The most distinctive residue of this site is a tryptophan, a broad aromatic surface in a loop of the target. The target is a bacterial Rieske (2Fe-2S) protein, one of a family that holds an iron-sulfur cluster through two cysteines and two histidines. The binder is a helical miniprotein of 79 residues.

Target sequence: MTSRSRPITLARSDEVEEGSLCGRWVGQHCIVLTRHEGQLRAFLSACPHRKAELATGKLHEGVLTCPWHGWRFDIATGRGLTNPHAKLEFFPVVEEKGEVTVWIPDHLLPWES

Starting binder sequence: QSMAAVLAETKRIMKRLLAEIKKRGIKDTAKIVDIVDEAYESFVSRNSFSKEMKARVRHAMQSYVAKFRDKNGLEPPHQ

In silico complex, binder last:
């Protein structure tokens, strides 16, 4: 069951470049924004392996590599390449009037707990 | 403690730590990860950091390690 989510504007469009990793903080959680083949992606920075910060990793030719233990993910699908049972936690994201807005689940918001 | 002050101290810790790693010629990237994890735990244990501050410190430390590896031609550890 999905929890409720709220739209949070996290970046200007010009801050999210193709192949870059742009981290934005919502309380204790970092949300990574990127573009891959022109498509905007938003996902949780905490690596599903051991919560290393994926925002500090490397994205090369559609493969995101975690900076701490080297787990790899397909950025287009979020699927783990090192461990197929792991996946990135994607969030809905839209771009409108030069702003990037991400729907963040309530349980990740600091005022919702 | 302000977030700016915490991140400034994080930078000082990491500058000293990574300089020592380079001086000692440590190139084992798994060992570098372990050394930095220990520094993180030591720093947060000495302070009453919020969950947000701890996350920001971890993120900053990992960012400095990533830059250090790039400058020195090192790769992340492999699974």
């Amino acid at each position: 069951m999905t929890s409720r989510s709220r739209p949070i504007t996290l970046a200007r469009s010009d801050e999210v470049e193709e192949g870059s990793l742009c981290g934005r903080w919502v309380g204790q959680h970092c949300i990574v924004l990127t573009r891959h083949e022109g498509q905007l992606r938003a996902f949780l920075s905490a690596c599903p392996h051991r919560k290393a910060e994926l925002a500090t990793g490397k994205l090369h030719e559609g493969v995101l590599t975690c900076p701490w233990h080297g787990w790899r993910f397909d950025i287009a699908t979020g699927r783990g390449l090192t461990n197929p049972h792991a996946k990135l936690e994607f969030f809905p994201v839209v771009e409108e009037k030069g702003e990037v807005t991400v729907w963040i689940p309530d349980h990740l918001l600091p005022w919702e707990s | 403690q302000s977030m700016a002050a915490v991140l400034a101290e994080t930078k000082r810790i990491m500058k000293r730590l990574l300089a020592e790693i380079k001086k000692r010629g440590i190139k084992d990237t798994a060992k570098i990860v372990d050394i930095v994890d220990e520094a993180y735990e030591s720093f947060v244990s000495r302070n009453s950091f919020s969950k947000e501050m701890k996350a920001r410190v971890r993120h900053a430390m990992q960012s400095y390690v990533a830059k250090f590896r790039d400058k020195n031609g090192l790769e992340p550890p492999h699974q």

That tryptophan is the target's Trp68. In the starting design, the binder's Val33 and Val36 (helix 2) and Val65 (helix 3) pack against it, joined by Pro77 from the C-terminal loop and Gln62 from helix 3, while Asp37 both packs on it and hydrogen-bonds to it. Further along helix 3, the binder's Ala55, Arg56 and His59 cover a second tryptophan, the target's Trp25. Lys51 and Glu52 lie over the target's Gly27 and Gln28, and at the other end of the helix Asp70 forms a salt bridge with the target's Lys58. Both chains have an Ala55, so the owner is always stated.

No structure or outcome here is measured. Whether a mutant gains or loses affinity is a computed judgment, drawn from how a structure prediction model rates the modelled interface.

## His59, Ser63 and Tyr64

The first mutant carries three replacements on helix 3: His59 to Phe, Ser63 to Lys and Tyr64 to His. Its predicted affinity rises, and it becomes the parent. His59 packs on the target's Trp25, Glu53 and Thr56; Phe59 keeps all three and adds the target's Ala55. The binder's own Ala55 now also reaches Gln28. Residue 63 makes only a light contact with Thr56 before and after, and residue 64 has no steady contact in either form. A nonpolar aromatic ring probably suits the surface around Trp25 better than imidazole does, though the three replacements are not separated.

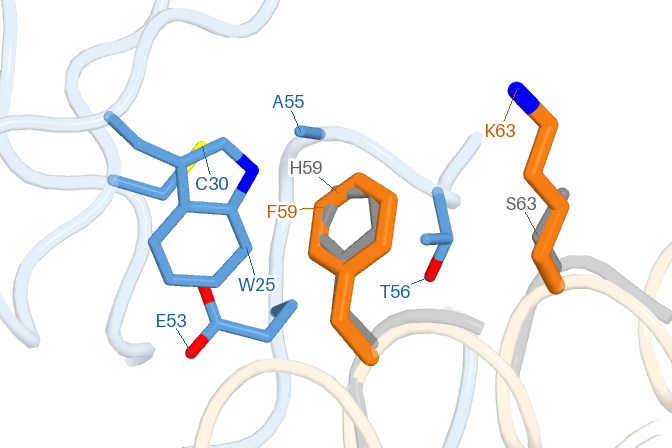
Binder His59 to Phe and Ser63 to Lys, with the old side chains in gray, the new ones in orange and the target's Trp25, Cys30, Glu53, Ala55 and Thr56 in blue. In every panel, a dashed line is a polar contact in that particular model; the text follows the consensus of the predictions, so the two can differ.

## Val33, Ala55 and Arg56

This mutant combines Val33 to Thr on helix 2 with Ala55 to Met and Arg56 to Glu on helix 3. It is expected to reduce affinity severely, and the parent is kept. In the parent, Val33 packs on the target's Trp68, Ala55 on Trp25 and Gln28, and Arg56 on Trp25. In the mutant the model cannot place the binder with any assurance, so there are no new contacts to compare. The set makes one side chain more polar, enlarges another and reverses a charge. Any of these could plausibly do harm, and the result does not say which does.

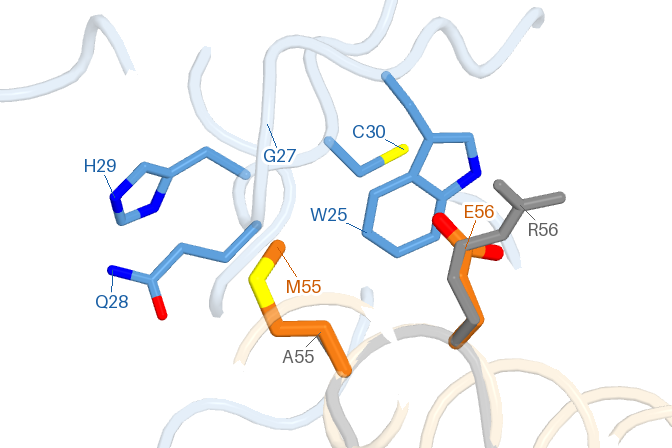
Binder Ala55 to Met and Arg56 to Glu, laid onto the earlier design's pose near the target's Trp25, Gly27, Gln28, His29 and Cys30.

## Lys11 and Asp37

Here Lys11 to Glu on helix 1 is paired with Asp37 to Glu on helix 2. Predicted affinity falls, and the parent stands. Lys11 has no steady contact with the target, and neither does Glu11. Asp37 packs on the target's Trp68 and hydrogen-bonds to it, and Glu37 is modelled doing both. The listed contacts therefore do not explain the loss. Glutamate has the same charge as aspartate on a longer side chain, which may fit less well beside Trp68, but the change at position 11 could equally be responsible.

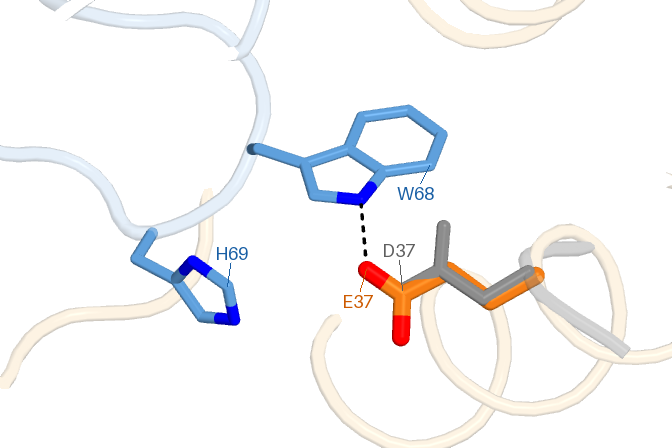
Binder Asp37 to Glu, beside the target's Trp68 and His69.

## Glu52, Ala55 and Phe59

Three neighbors on helix 3 change together: Glu52 to Asp, Ala55 to Ile and Phe59 to Trp. Predicted binding is much reduced, and the mutant is set aside. The parent's Glu52 packs on the target's Gly27, its Ala55 on Trp25 and Gln28, and its Phe59 on Trp25, Glu53, Ala55 and Thr56. None of these contacts can be followed into the mutant, because its modelled pose is not trustworthy. Two of the new side chains are bulkier than the ones they replace, so crowding against Trp25 is a reasonable suspicion, but no single replacement can be blamed.

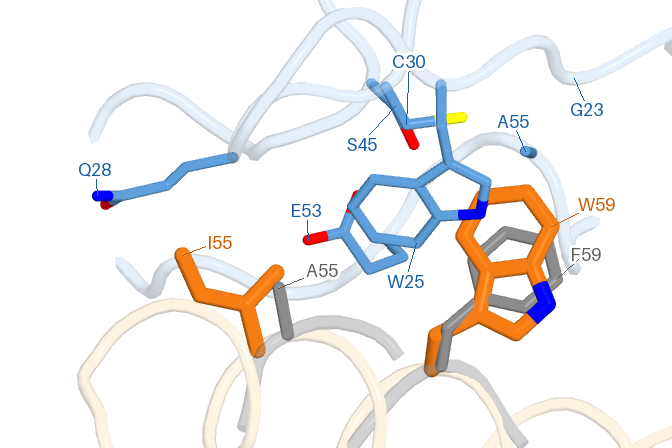
Binder Phe59 to Trp and Ala55 to Ile, among the target's Gly23, Trp25, Gln28, Cys30, Ser45, Glu53 and Ala55.

## Glu9 and His78

This mutant pairs Glu9 to Arg on helix 1 with His78 to Asn in the C-terminal loop. It is expected to enhance affinity, and both replacements pass into the new parent. Little changes at the interface itself. Position 9 has no steady contact with the target as glutamate or as arginine, and position 78 only grazes the target's His69 in both forms. The contacts leave the gain unexplained, and the two replacements cannot be told apart.

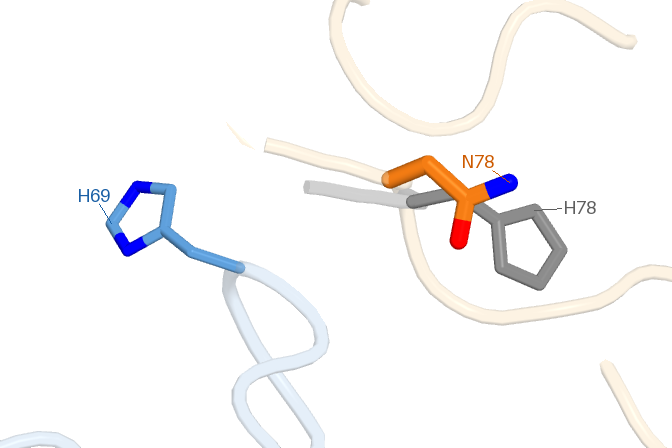
Binder His78 to Asn, next to the target's His69.

## Asp37 and Phe59

Asp37 to Glu returns, now joined by Phe59 to Leu on helix 3. Predicted affinity falls steeply, and the parent is unchanged. Asp37 serves the target's Trp68 by packing and a hydrogen bond, while Phe59 spreads over Trp25, Glu53, Ala55 and Thr56. The model gives no dependable arrangement for the mutant, so the fate of either group of contacts is unknown. Leucine is nonpolar like phenylalanine but has no aromatic ring, and that loss may matter next to Trp25. With Glu37 present as well, this remains a suggestion.

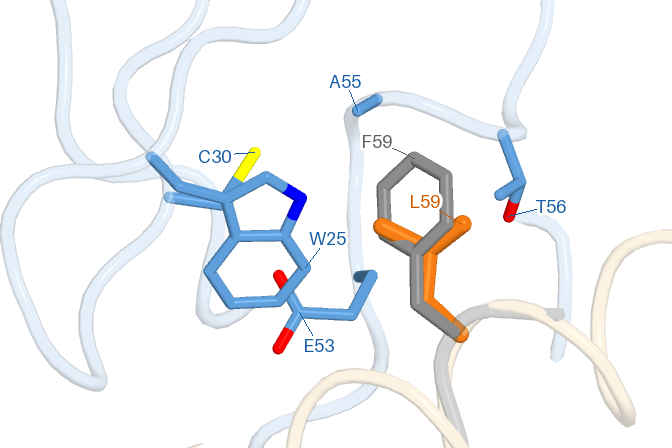
Binder Phe59 to Leu, facing the target's Trp25, Cys30, Glu53, Ala55 and Thr56.

## Glu52, Arg58 and Asn78

Glu52 to Arg and Arg58 to Gly on helix 3 are combined with Asn78 to Arg in the loop. The mutant is expected to reduce affinity greatly, so the parent remains in place. Arg52 still packs on the target's Gly27 and Gln28, as Glu52 does. Position 58 has no steady contact in either form. Arg78 loses the faint touch on His69, and the binder's Ala55 no longer packs on Gln28. These are small losses for so large a fall. Glycine is a poor helix former, so a loosened helix 3 may contribute, but the three changes are not isolated.

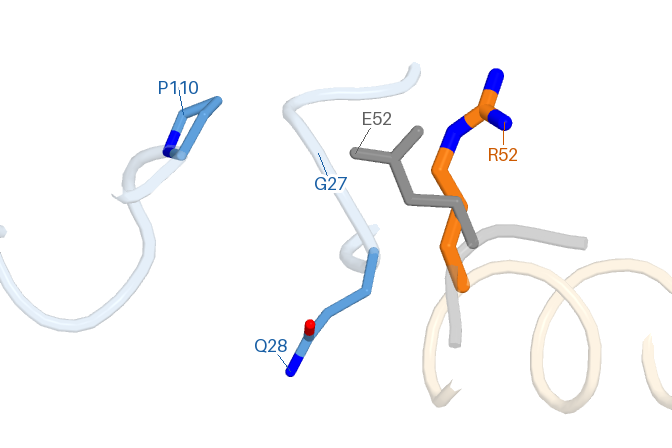
Binder Glu52 to Arg, over the target's Gly27, Gln28 and Pro110.

## Arg69

A single replacement, Arg69 to Phe, sits near the end of helix 3. Predicted binding is improved, and Phe69 joins the parent. Arg69 hydrogen-bonds to the backbone of the target's Pro67. Phe69 gives that up and only brushes Pro67 itself, but two of its binder neighbors, Ala66 and Pro76, now pack on the same proline. The likely reading is that a nonpolar residue here favors a greasier cluster around Pro67, worth more in the model than the lost hydrogen bond.

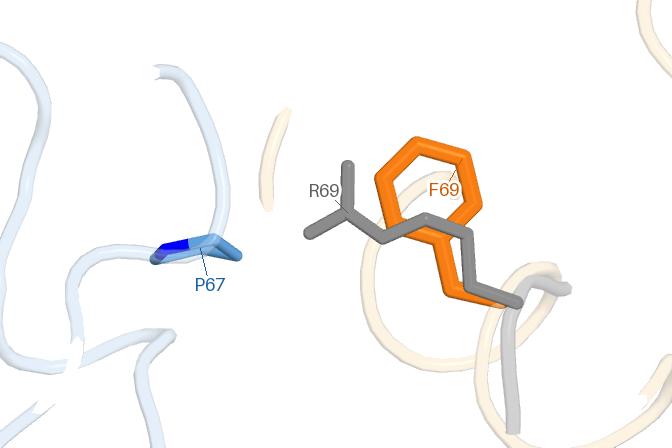
Binder Arg69 to Phe, beside the target's Pro67.

## Glu52

Glu52 to His is tested alone. Predicted affinity falls, and glutamate is retained. The contacts would suggest otherwise: His52 still packs on the target's Gly27 and Gln28, and its side chain adds a hydrogen bond to the backbone of Gly27. What disappears is the full negative charge of glutamate. That may be the cost, although no contact shows what the charge does here.

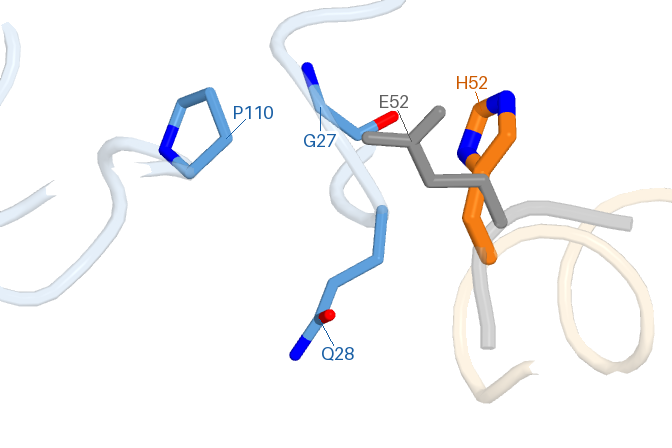
Binder Glu52 to His, near the target's Gly27, Gln28 and Pro110.

## Val33 and Arg56

Val33 to Ile on helix 2 is combined with Arg56 to His on helix 3. The mutant is expected to lose a great deal of affinity, and the parent holds. Yet Ile33 still packs on the target's Trp68, and His56 still packs on Trp25. Phe59 even gains the target's Cys30, and Lys63 settles more fully on Thr56. The one visible loss is the binder's Ala66, which no longer packs on Pro67. That seems too little to account for the result, and the pair cannot be divided.

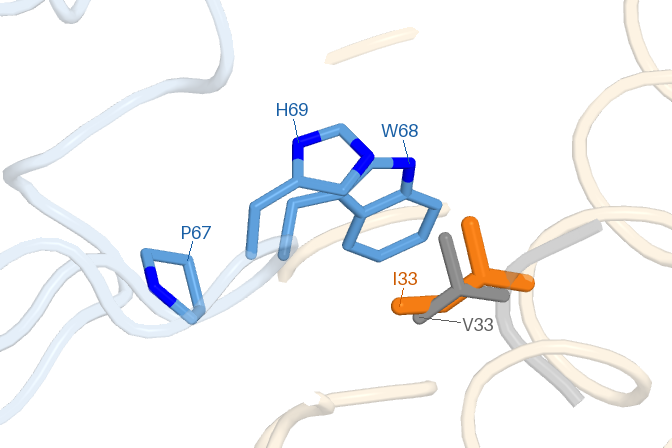
Binder Val33 to Ile, against the target's Pro67, Trp68 and His69.

## Lys63, to isoleucine

Lys63 to Ile stands alone on helix 3. Predicted binding is sharply reduced, and lysine stays. Lys63 has only a glancing contact with the target's Thr56, so direct contact hardly explains the size of the effect. With Ile63 the model no longer commits to a position for the binder. The replacement exchanges a positive charge for a nonpolar side chain, and the missing charge may be what matters.

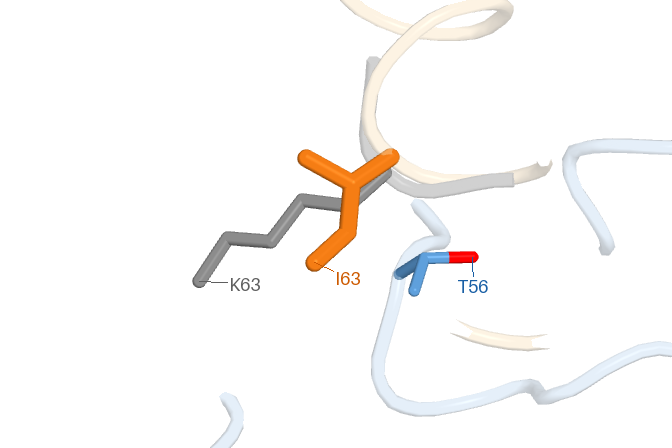
Binder Lys63 to Ile, by the target's Thr56.

## Arg56, Lys63 and Gln79

Three changes arrive together: Arg56 to Trp and Lys63 to Asn on helix 3, and Gln79 to Asn at the C-terminus. Predicted affinity drops heavily, and none is carried forward. In the parent, Arg56 packs on the target's Trp25 and Lys63 lightly meets Thr56. Gln79 packs on His69, and its backbone hydrogen-bonds to His69 and Trp71. The mutant's interface is too uncertain to read. Two positive charges are gone, which may weaken the fit, but the result belongs to the whole set.

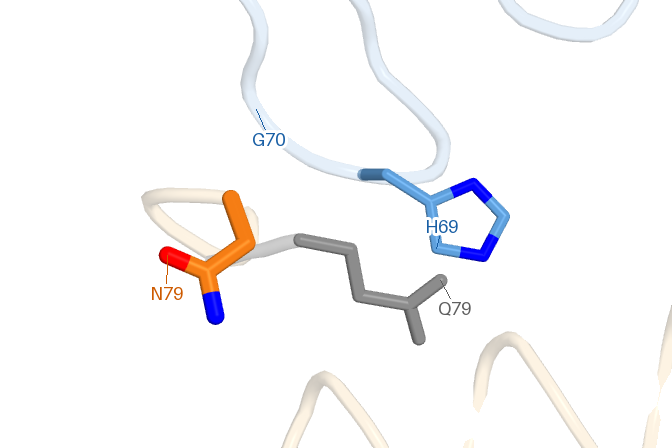
Binder Gln79 to Asn, near the target's His69 and Gly70.

## Glu52 and Phe59

Glu52 to Tyr and Phe59 to Val are both on helix 3. The pair is expected to reduce affinity strongly, leaving the parent as it was. Glu52 covers the target's Gly27 and Gln28; Phe59 packs on Trp25, Glu53, Ala55 and Thr56. Neither set of contacts can be traced in the mutant, whose pose the model leaves unsettled. Valine is much smaller than phenylalanine and could leave part of that surface uncovered, but Tyr52 may also contribute.

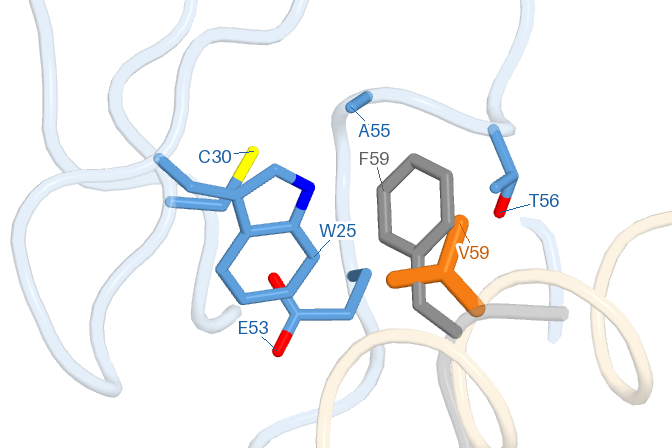
Binder Phe59 to Val, as part of the pair, with the target's Trp25, Cys30, Glu53, Ala55 and Thr56.

## Phe59

Now Phe59 to Val is made by itself. Predicted affinity again falls far, and phenylalanine remains. With no companion change, the loss belongs to this position. Phe59 packs on four target residues, Trp25, Glu53, Ala55 and Thr56, and with Val59 the model finds no reliable placement. The simplest inference is size: valine has too little nonpolar surface, and no ring, to cover the same patch.

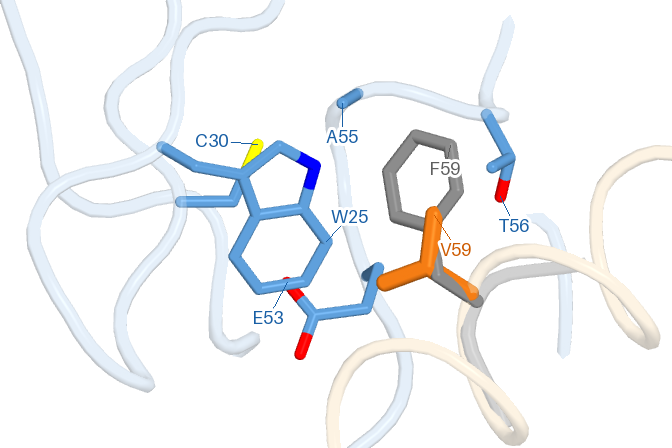
Binder Phe59 to Val, as the only replacement, with the target's Trp25, Cys30, Glu53, Ala55 and Thr56.

## Ala55, Asp70 and Pro76

This mutant joins Ala55 to Leu and Asp70 to Glu on helix 3 with Pro76 to Met in the loop. It is expected to bind far more weakly, and the parent is kept. The parent's Ala55 packs on the target's Trp25 and Gln28, Asp70 holds a salt bridge with Lys58, and Pro76 packs on Pro67. The model cannot say with confidence what becomes of them. Glu70 preserves the charge, but all three new side chains are longer than the old, so poor fit is a fair guess without a named culprit.

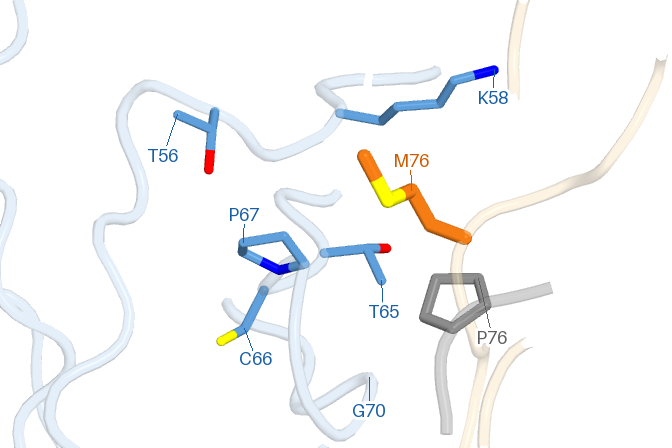
Binder Pro76 to Met, around the target's Thr56, Lys58, Thr65, Cys66, Pro67 and Gly70.

## Lys51, Ala55 and Lys63

Lys51 to Glu, Ala55 to Met and Lys63 to Leu all fall on helix 3. Predicted binding is greatly reduced, and the parent goes on unaltered. Lys51 packs on the target's Gln28, Ala55 on Gln28 and Trp25, and Lys63 lightly on Thr56. The modelled complex is too ill-defined to show replacements for these contacts. Two lysines lose their positive charge, one of them for a negative one, while Met55 adds bulk near Trp25. Charge and size are both plausible causes, and they are not separated.

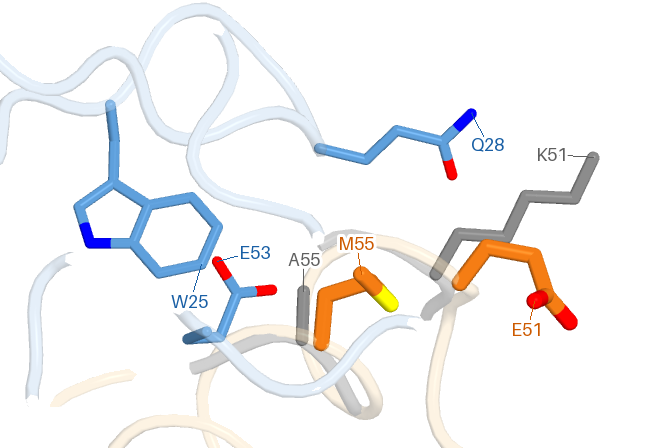
Binder Ala55 to Met and Lys51 to Glu, near the target's Trp25, Gln28 and Glu53.

## Lys63, to proline

Lys63 to Pro is another single replacement in helix 3. It is expected to reduce affinity drastically, and lysine is retained. The contact at stake is again only the slight one with the target's Thr56. Proline, however, disfavors the interior of a helix because its backbone has no N-H to offer. A disturbed helix 3, which carries much of the interface, is the probable reason that the model loses a dependable pose.

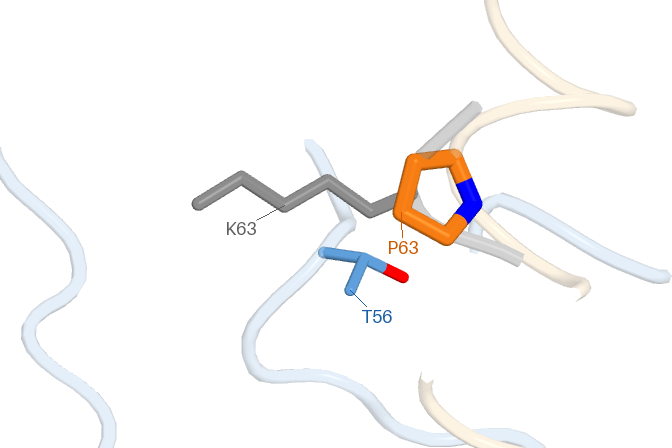
Binder Lys63 to Pro, by the target's Thr56.

## Glu52 and Gln79

Glu52 to Leu on helix 3 is paired with Gln79 to Asn at the C-terminus. Predicted affinity falls by a wide margin, and the parent survives intact. Here the contacts can be read. Leu52 only skims the target's Gly27 and Gln28, where Glu52 packs on both. Asn79 keeps its packing and backbone hydrogen bond with His69 but loses the backbone hydrogen bond to Trp71. Weakened contact at both ends of the interface fits the fall, though the share of each is unknown.

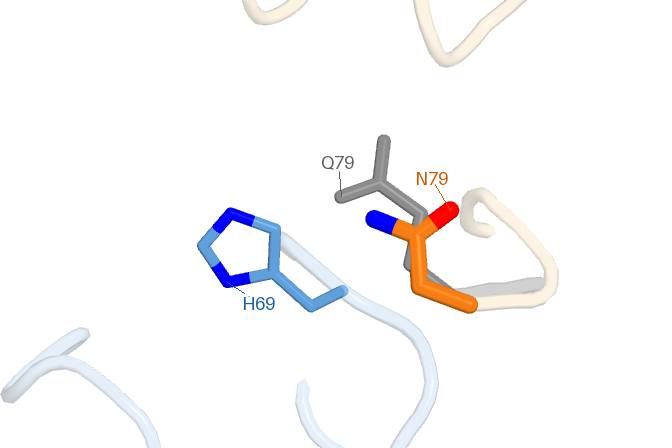
Binder Gln79 to Asn, beside the target's His69.

## Lys51

Lys51 to Met is made alone on helix 3. Predicted binding is essentially unchanged, and the parent keeps its lysine. Lys51 packs on the target's Gln28, while Met51 touches it only lightly. The two side chains are similar in length, and losing both the charge and some of the contact appears to cost little here.

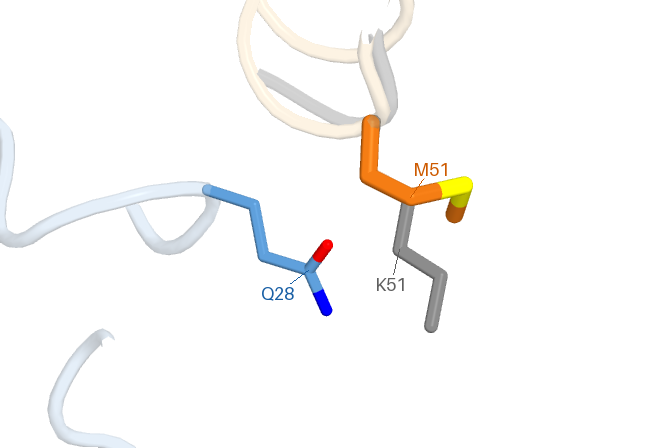
Binder Lys51 to Met, near the target's Gln28.

## The final design

The best design overall is the parent that took on Phe69. It differs from the start by Glu9 to Arg, His59 to Phe, Ser63 to Lys, Tyr64 to His, Arg69 to Phe and His78 to Asn, and its predicted affinity is far higher than the starting design's. The model is confident of its interface, which also includes a side-chain hydrogen bond from Arg58 to the backbone of the target's Arg50 and Lys51.

Final binder sequence: QSMAAVLARTKRIMKRLLAEIKKRGIKDTAKIVDIVDEAYESFVSRNSFSKEMKARVRFAMQKHVAKFFDKNGLEPPNQ

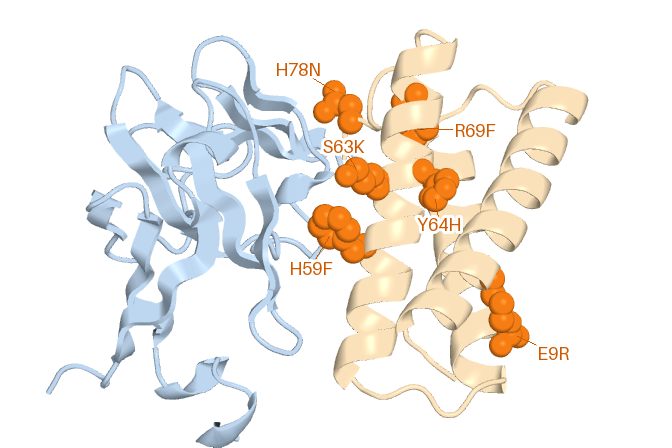
The whole final complex, with the target in pale blue, the binder in pale orange and the side chains that differ from the start as orange spheres.

## What this target wants from a binder

The predictions favor a large aromatic residue at position 59, over the target's Trp25. Phenylalanine is the best seen, and valine alone is enough for a large predicted loss. Leucine and tryptophan also do badly, but only in company. Beside it, position 55 appears to want a small side chain: methionine, isoleucine and leucine all come with heavy predicted losses, though never alone. Arginine is the safer choice at 56, with the same reservation.

Around the target's Trp68, the predictions support keeping Val33 and Asp37, although neither was varied alone. Val36, Gln62 and Val65 share that surface and were never changed. Near Pro67, a nonpolar residue at 69 is favored over arginine, even at the price of a hydrogen bond. Pro76, Gln79 and the Asp70 salt bridge to Lys58 are best left alone, on evidence that is always shared with other changes.

Glutamate is preferred at 52, where histidine alone lowers predicted affinity despite an added hydrogen bond. Lysine is preferred at 63, where isoleucine or proline alone is severely damaging in the model despite the slight contact there. Position 51 is more forgiving, at least toward methionine. The things to avoid are proline within helix 3, a shrunken residue at 59 and, more tentatively, added bulk at 55. An extra contact is no guarantee of a better prediction.